User: The target is monothiol glutaredoxin-S7 from Arabidopsis thaliana.

Target sequence: MEKLQKMTSEKSLVIFSKNSCCMSHTIKTLFLDLGVNPTIYELDEINRGKEIEQALAQLGCSPTVPVVFIGGQLVGGANQVMSLHLNRSLIPMLKRVGALWL

Starting minibinder sequence: SLMRRFLRLLRRAIRLARELEAMPNPSERDLKRVLRAARRVERAFDRVMKSPYVSKKDKRYAEREYHRAMGFAFMVLLGAIRRLAANQ

The two are predicted to dock like this:
């Protein structure tokens, strides 16, 4: 929990991902299309990735990847991110936290 | 059963995503229909994964199918978002 809190609070846009996950790839592609530079943690590559995955599950994230935090706040997974984007709420949120300018 | 409902919703979401993929000029309504279907699959998936009555083997199968199908559906949604933006 403490490690997760530090990982998500220090950066304006954080994505928890796995290289093996197609949904994670789609969400990363969405943010790249928007011109943002997310901080990405590939949980299948990092030490203690399973510990972080368990922490995400404790927060209620199912599946545990992809999971997006913006400005230290849990946004959710692919469904939640896509919903925000279709409702035109995603870009204003990114601008508010300085992840996207202009 | 939970598995049967999950798989039924999964197949519906895939079908709707394929229909959306074939649309040259999709509307926001078309995109939202796919997204709503994907949300129903997510809820059904969560119930499968939380159930003590679903075997570990079936949970692994559900997880593989969920990730593969939703990866496809969300990539189709992204493509449709691009087409919608290009038509504006």
């Amino acid at each position: 929990m403490e490690k997760l809190q530090k990982m998500t609070s220090e950066k304006s846009l954080v994505i928890f991902s796995k290289n093996s996950c197609c949904m994670s790839h789609t969400i990363k592609t969405l943010f790249l299309d928007l011109g943002v530079n997310p901080t990405i943690y590939e949980l299948d590559e990092i030490n203690r990735g399973k510990e972080i995955e368990q922490a995400l599950a404790q927060l209620g994230c199912s599946p545990t990847v992809p999971v997006v935090f913006i400005g230290g706040q849990l946004v959710g997974g692919a469904n939640q991110v896509m919903s925000l984007h279709l409702n035109r709420s995603l870009i204003p949120m990114l601008k508010r936290v300085g992840a996207l300018w202009l | 059963s939970l598995m049967r409902r999950f798989l039924r919703l999964l197949r519906r979401a895939i079908r709707l995503a394929r229909e959306l993929e074939a649309m040259p000029n999709p509307s926001e309504r078309d995109l939202k229909r796919v997204l709503r279907a994907a949300r129903r699959v997510e809820r059904a998936f969560d119930r499968v994964m939380k159930s003590p009555y679903v075997s570990k083997k079936d949970k692994r199968y559900a997880e593989r199918e969920y990730h593969r199908a939703m990866g496809f559906a969300f990539m189709v949604l992204l493509g449709a978002i691009r087409r919608l933006a290009a038509n504006q």

Model: Every structure and binding outcome here is computed by prediction, and none is measured.

User: What do p.Arg39Trp and p.Phe45Val, both in the binder's helix 2, do as a first step?

Model: Predicted binding is essentially unchanged, so the start remains the parent sequence. Binder Arg39 rests against target Asn79. Trp39 keeps that contact, reaches target Gln80 and hydrogen-bonds to Ser83, while the shorter Val45 loses the phenylalanine's contact with target Pro63. Gain and loss may cancel, or both may matter little.

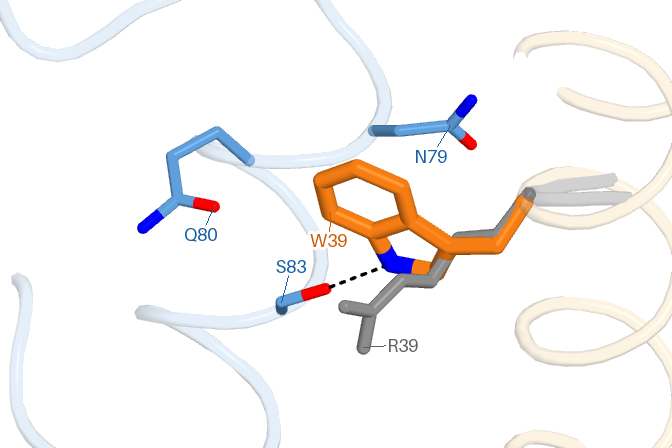
The p.Arg39Trp edit near target Asn79, Gln80 and Ser83, with the old side chain gray, the new one orange and target residues blue. In every panel, a dashed line is a polar contact in that particular model; only those that persist from model to model count as bonds in the text.

User: What about p.Glu28Pro with p.Asp46Gly, in the same helix?

Model: The pair ranks about level with the parent sequence and is not kept. Binder Glu28's salt bridge to target Arg88 disappears, as does binder Asp46's hydrogen bond to target Ser62. Neither link seems essential, although new contacts elsewhere, including binder Lys32 against target Leu86, may compensate.

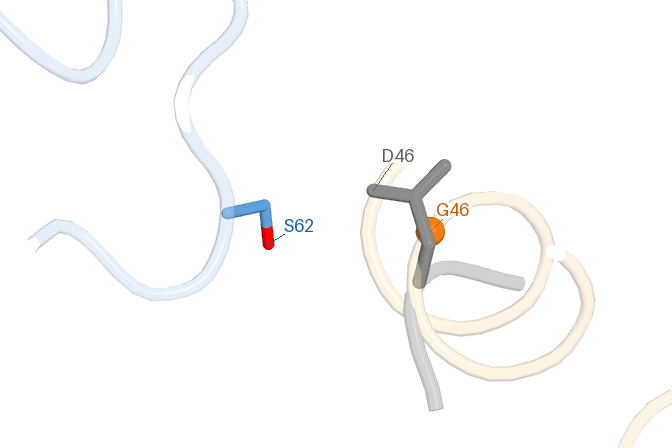
The p.Asp46Gly edit beside target Ser62.

User: And p.Glu28Asp with p.Lys32Met, a helical turn apart?

Model: This variant ranks lower and is dropped. The shorter binder Asp28 loses the salt bridge to target Arg88. Binder Met32 settles against target Leu86, where lysine only grazes Leu86 and Asn87, so an added hydrophobic contact is no guarantee of a better prediction.

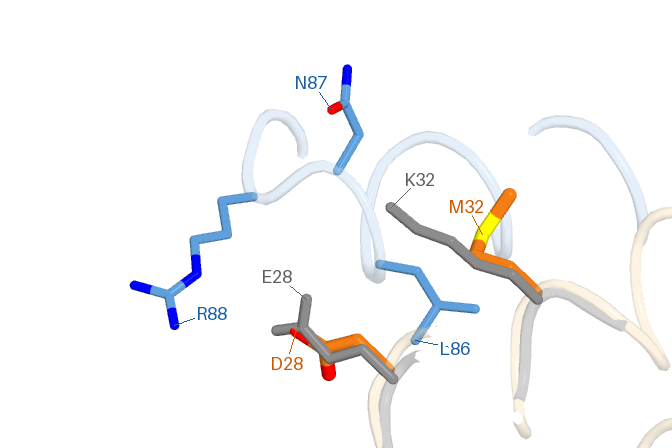
The p.Lys32Met and p.Glu28Asp edits with target Leu86, Asn87 and Arg88.

User: How does p.Glu28Asp fare alone?

Model: It comes out about even, and the parent sequence stays. Here binder Asp28 preserves the glutamate's salt bridge to target Arg88. That suggests the previous setback comes from Met32 or from the combination.

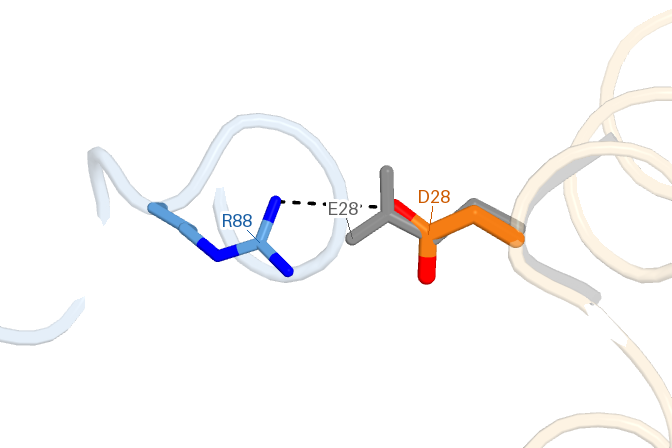
The p.Glu28Asp edit beside target Arg88.

User: What does p.Arg39Tyr do?

Model: It leaves predicted binding about the same and is not adopted. Binder Tyr39 lies against target Asn79 just as arginine does, so this contact apparently does not require a positive charge.

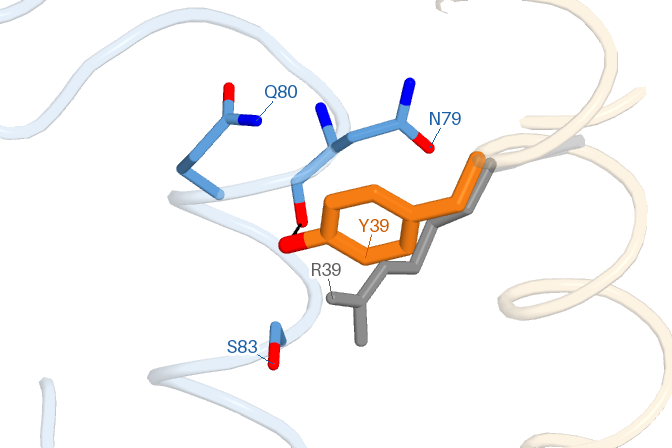
The p.Arg39Tyr edit with target Asn79, Gln80 and Ser83.

User: How about p.Glu42His in helix 2 with p.Met70Phe in helix 3?

Model: Together they are predicted to destabilize the complex greatly, and both are discarded. Binder Glu42 touches target Asn79 and hydrogen-bonds to Gln80, whereas His42 bonds to the backbone of target Ser62. Binder Phe70 retains methionine's contact with target Met23, but binder Tyr66 and His67 lose theirs, and Phe45 leaves target Pro63. The rigid ring may crowd its neighbours, though either edit could be responsible.

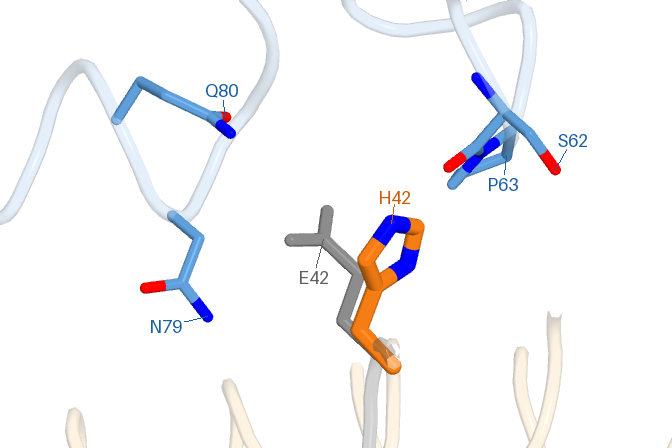
The p.Glu42His edit with target Ser62, Pro63, Asn79 and Gln80.

User: What happens with p.Phe74Glu, in helix 3?

Model: The design is expected to be a far weaker binder, so the parent sequence stands. Binder Phe74 nestles among target Met23, Thr26, Ala78, Asn79 and Met82. Glu74 instead hydrogen-bonds to target His25 and Thr26, and the binder sits differently on the target. Burying a charge in the ring's largely nonpolar site is probably too costly.

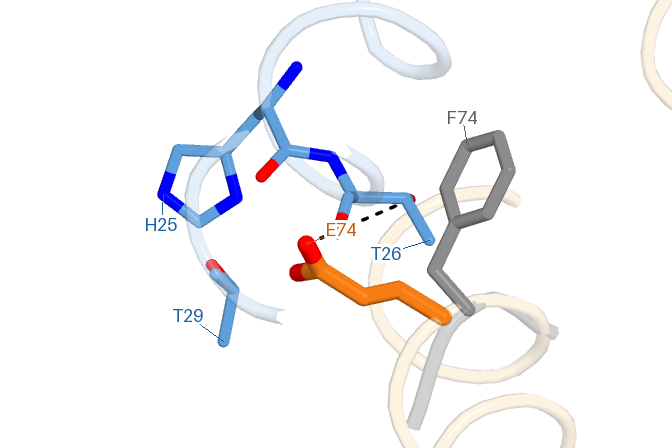
The p.Phe74Glu edit with target His25, Thr26 and Thr29, the old binder superimposed on the new pose.

User: And p.Asp46Gly by itself?

Model: The ranking hardly moves, and the edit is left behind. With no side chain, binder Gly46 gives up the hydrogen bond to target Ser62 and merely brushes it. This again suggests the bond contributes little.

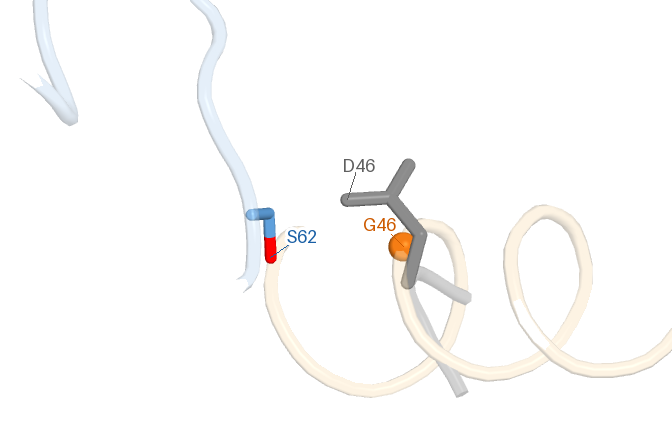
The p.Asp46Gly edit next to target Ser62.

User: What about p.Lys32Glu with p.Asp46Asn?

Model: Predicted binding is effectively unchanged, and neither is retained. Binder residue 32 only skims target Leu86 with either charge, which may explain why the reversal is tolerated. Binder Asn46 loses the bond to target Ser62 and finds no lasting replacement.

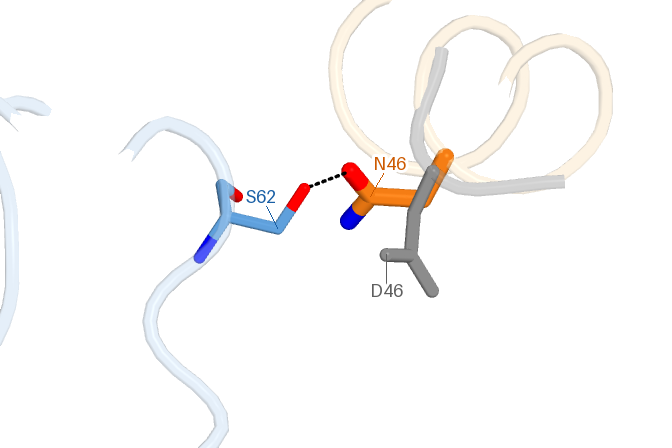
The p.Asp46Asn edit beside target Ser62.

User: How does p.Asp46Ser do alongside p.Gly71Tyr, in helix 3?

Model: This step roughly ties with the parent sequence, which stays. Binder Gly71 scarcely reaches the target, while Tyr71 lies against target Cys22 and Thr26. Binder Ser46 loses the bond to target Ser62, and binder Phe45 and Tyr66 come away from target Pro63 and Met23, respectively. There seems to be room for the ring, perhaps at the expense of other contacts.

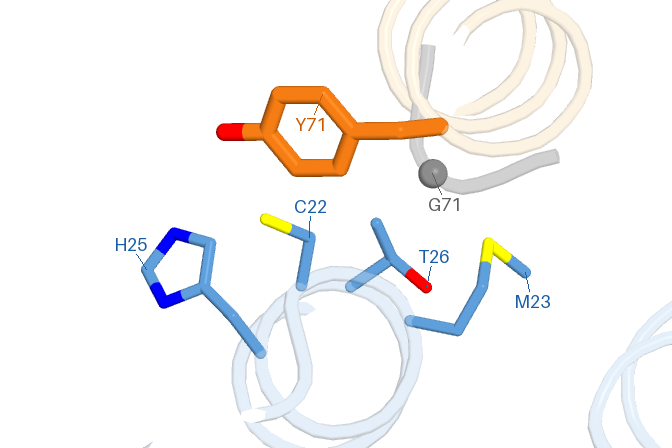
The p.Gly71Tyr edit with target Cys22, Met23, His25 and Thr26.

User: What does p.Leu31Ile do in helix 2?

Model: It ranks higher and becomes the parent sequence. Both side chains meet target Leu86, but with isoleucine, binder Glu28 and Lys32 also close against it. Binder Leu35 gains a backbone hydrogen bond with target Asn79, while the salt bridge to target Arg88 is lost. Isoleucine branches nearer the backbone, which may seat the helix better around the target's leucine.

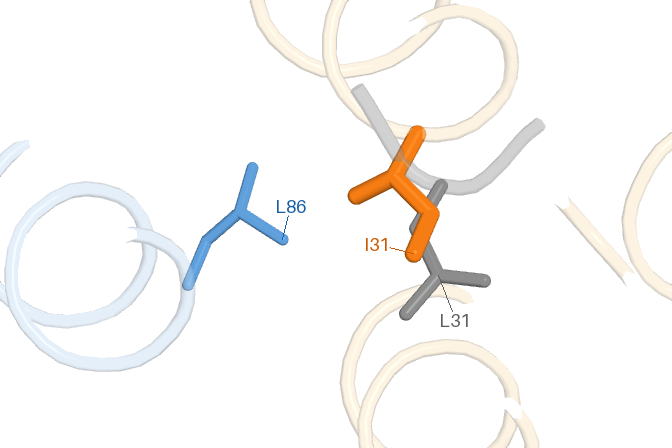
The p.Leu31Ile edit beside target Leu86.

User: From that parent sequence, what about p.His67Phe in helix 3?

Model: It comes out level in the prediction and is not carried forward. Binder His67 now only grazes target Cys21 and Cys22, whereas Phe67 leans on target Met23 and Pro63. Those nonpolar partners suit a phenyl ring, but losses elsewhere, including binder Phe74 and Met75 leaving target Thr26, may offset the gain.

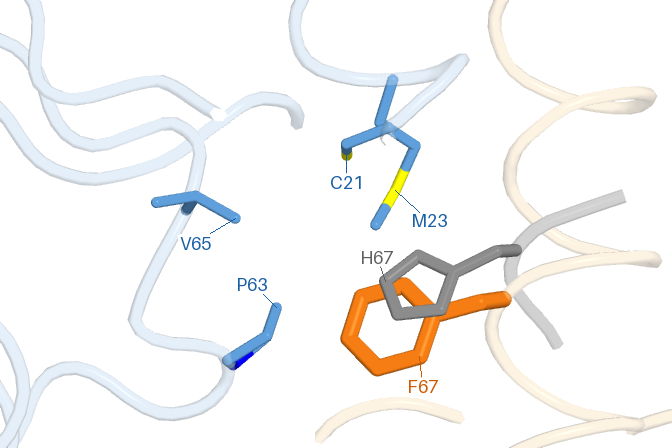
The p.His67Phe edit with target Cys21, Met23, Pro63 and Val65.

User: And p.His67Asp with p.Met75Glu, both in helix 3?

Model: The pair is predicted to stabilize the complex, and both join Ile31 in the parent sequence. Binder Asp67 replaces histidine's glancing touch with close contact and a hydrogen bond to the backbone of target Cys22. That residue lies at the start of a helix, where exposed backbone NH groups generally welcome a carboxylate. Binder Glu75 makes less contact with target Thr26 than methionine does. Asp67 offers the more obvious explanation, but its effect is not isolated.

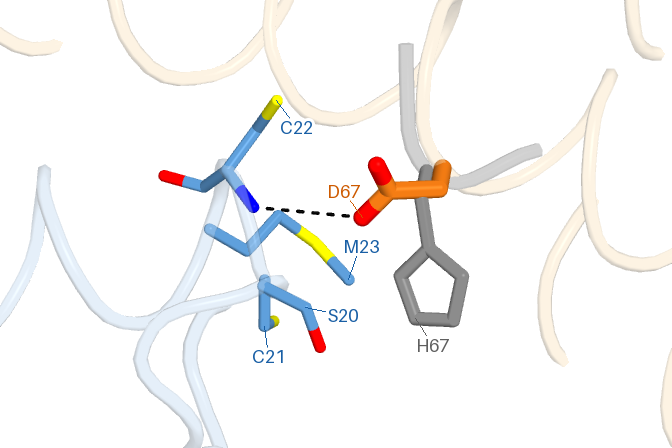
The p.His67Asp edit with target Ser20, Cys21, Cys22 and Met23.

User: What comes of p.Arg68Glu and p.Glu75Arg, along the same helix?

Model: Predicted binding holds steady, so the parent sequence is retained. Binder residue 68 has no persistent target contact in either form, and residue 75 only brushes target Thr26 with either charge. Both seem too peripheral for charge to matter much. A new hydrogen bond from binder Gln88 to target Arg88 brings no evident benefit.

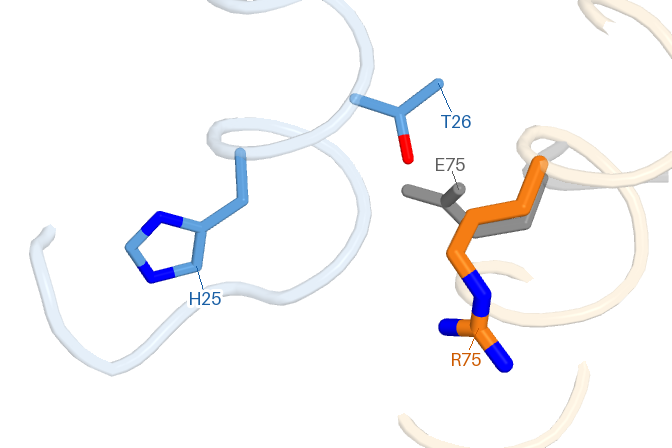
The p.Glu75Arg edit with target His25 and Thr26.

User: How about p.Lys32Arg with p.Ile81Phe, toward the end of helix 3?

Model: They rank about the same as the parent sequence and are set aside. Binder Arg32 still touches target Leu86, and Phe81 covers the same target residues as isoleucine: Met82, His85 and Leu86. Binder Asp67 loses its bond to target Cys22 without a clear penalty, a caution against giving that bond too much credit.

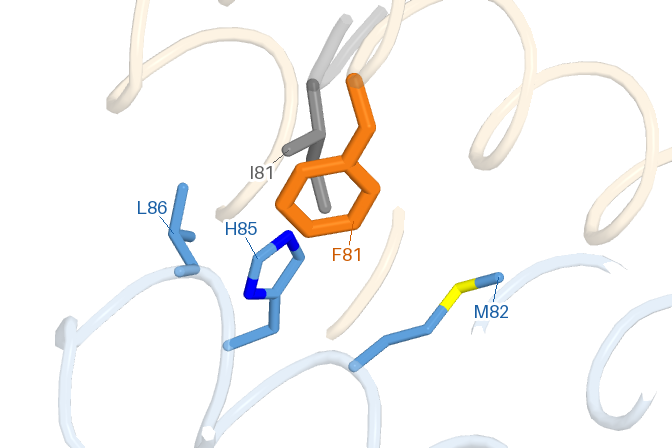
The p.Ile81Phe edit with target Met82, His85 and Leu86.

User: What do p.Asp46Asn and p.Glu75Leu do together?

Model: Predicted binding is reduced, and both are dropped. Binder Leu75 makes fuller contact with target Thr26, but Asn46 loses the bond to target Ser62, and binder Leu35 loses its backbone bond with target Asn79. Since Asn46 is tolerated in an earlier pairing, Leu75 or the combination is the likelier cause. The contacts do not settle why.

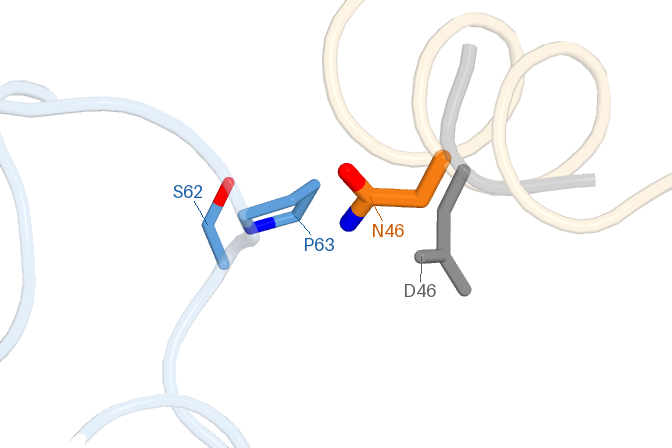
The p.Asp46Asn edit with target Ser62 and Pro63.

User: And p.Gly71Met with p.Arg82His, both in helix 3?

Model: This step comes out behind in the prediction, leaving the parent sequence in place. Binder Met71 presses against target Cys22, which glycine hardly reaches, and Asp67 loses its bond there. Binder His82, shorter than arginine and mostly neutral, gives up the salt bridge to target Asp33 and only skims target His85. The lost bridge is a plausible cause, though crowding by Met71 may contribute.

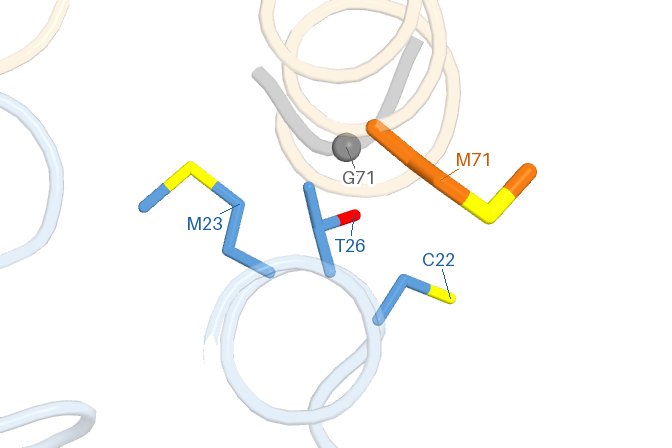
The p.Gly71Met edit with target Cys22, Met23 and Thr26.

User: What about p.Tyr66Leu with p.Leu77Ile, in that helix too?

Model: Predicted binding is improved, and both enter the parent sequence. Binder Leu66 touches target Pro63 as well as Met23, the tyrosine's partner. Ile77 rests on target Met82, which leucine only grazes, though binder Leu35 and Ile81 lose contact with it. Binder Phe45 meets target Pro63, and Asp67 adds contact with target Cys21 and a bond to the Met23 backbone. Compact aliphatic side chains may let the helix sit closer, but neither edit can be credited alone.

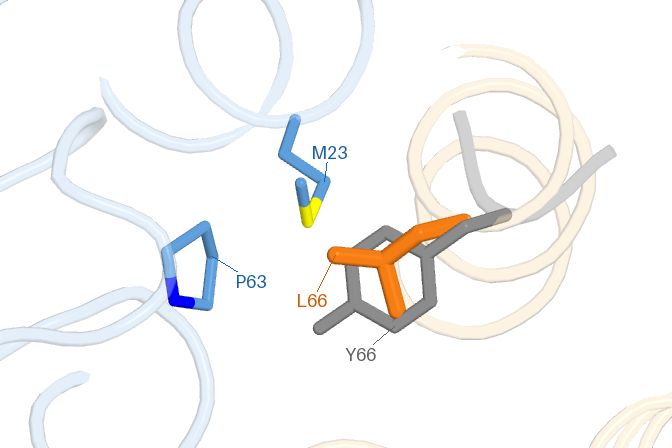
The p.Tyr66Leu edit with target Met23 and Pro63.

User: Which design ranks highest overall?

Model: The one carrying p.Leu31Ile, p.Tyr66Leu, p.His67Asp, p.Met75Glu and p.Leu77Ile. It ranks far higher than the start, and its interface is predicted with confidence.

Final sequence: SLMRRFLRLLRRAIRLARELEAMPNPSERDIKRVLRAARRVERAFDRVMKSPYVSKKDKRYAERELDRAMGFAFEVILGAIRRLAANQ

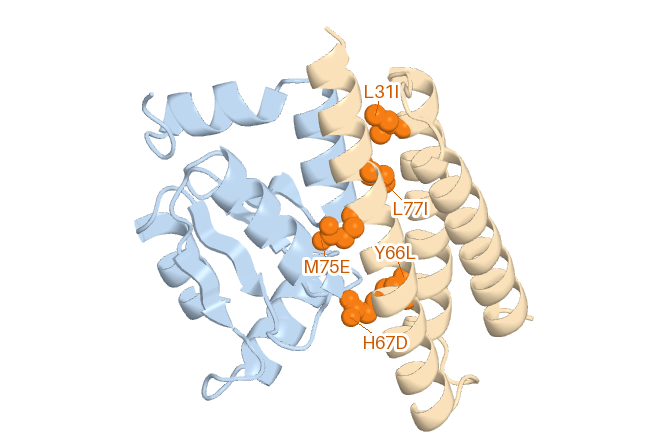
The whole final complex, with the target pale blue, the binder pale orange and side chains that differ from the start as orange spheres.

User: What does this target want from a binder?

Model: The predictions favor a hydrophobic centre, with binder Phe74 against target Met23, Ala78, Asn79 and Met82. Nonpolar binder side chains surround it: Leu66 and Met70 at target Met23, Leu66 and Phe45 at target Pro63, Ile77 and Leu78 at target Met82, and Ile31 and Ile81 at target Leu86. Of the retained edits, only p.Leu31Ile improves predicted binding in a step of its own.

Among polar contacts, the favored design has binder Asp67 accepting hydrogen bonds from the target's Cys22 and Met23 backbone, and binder Arg82 pairing with target Asp33. Binder positions 28, 39 and 46 tolerate varied side chains, and 32, 68 and 75 accept either charge in the combinations tried.

The clearest thing to avoid is a negative charge in place of binder Phe74. The predictions also strongly disfavor binder His42 with Phe70, and disfavor Asp28 with Met32, Asn46 with Leu75, and Met71 with His82. None of the steps that introduce Phe, Tyr or Trp comes out ahead, so the predictions favor keeping the central ring and fitting compact, branched hydrophobic side chains around it.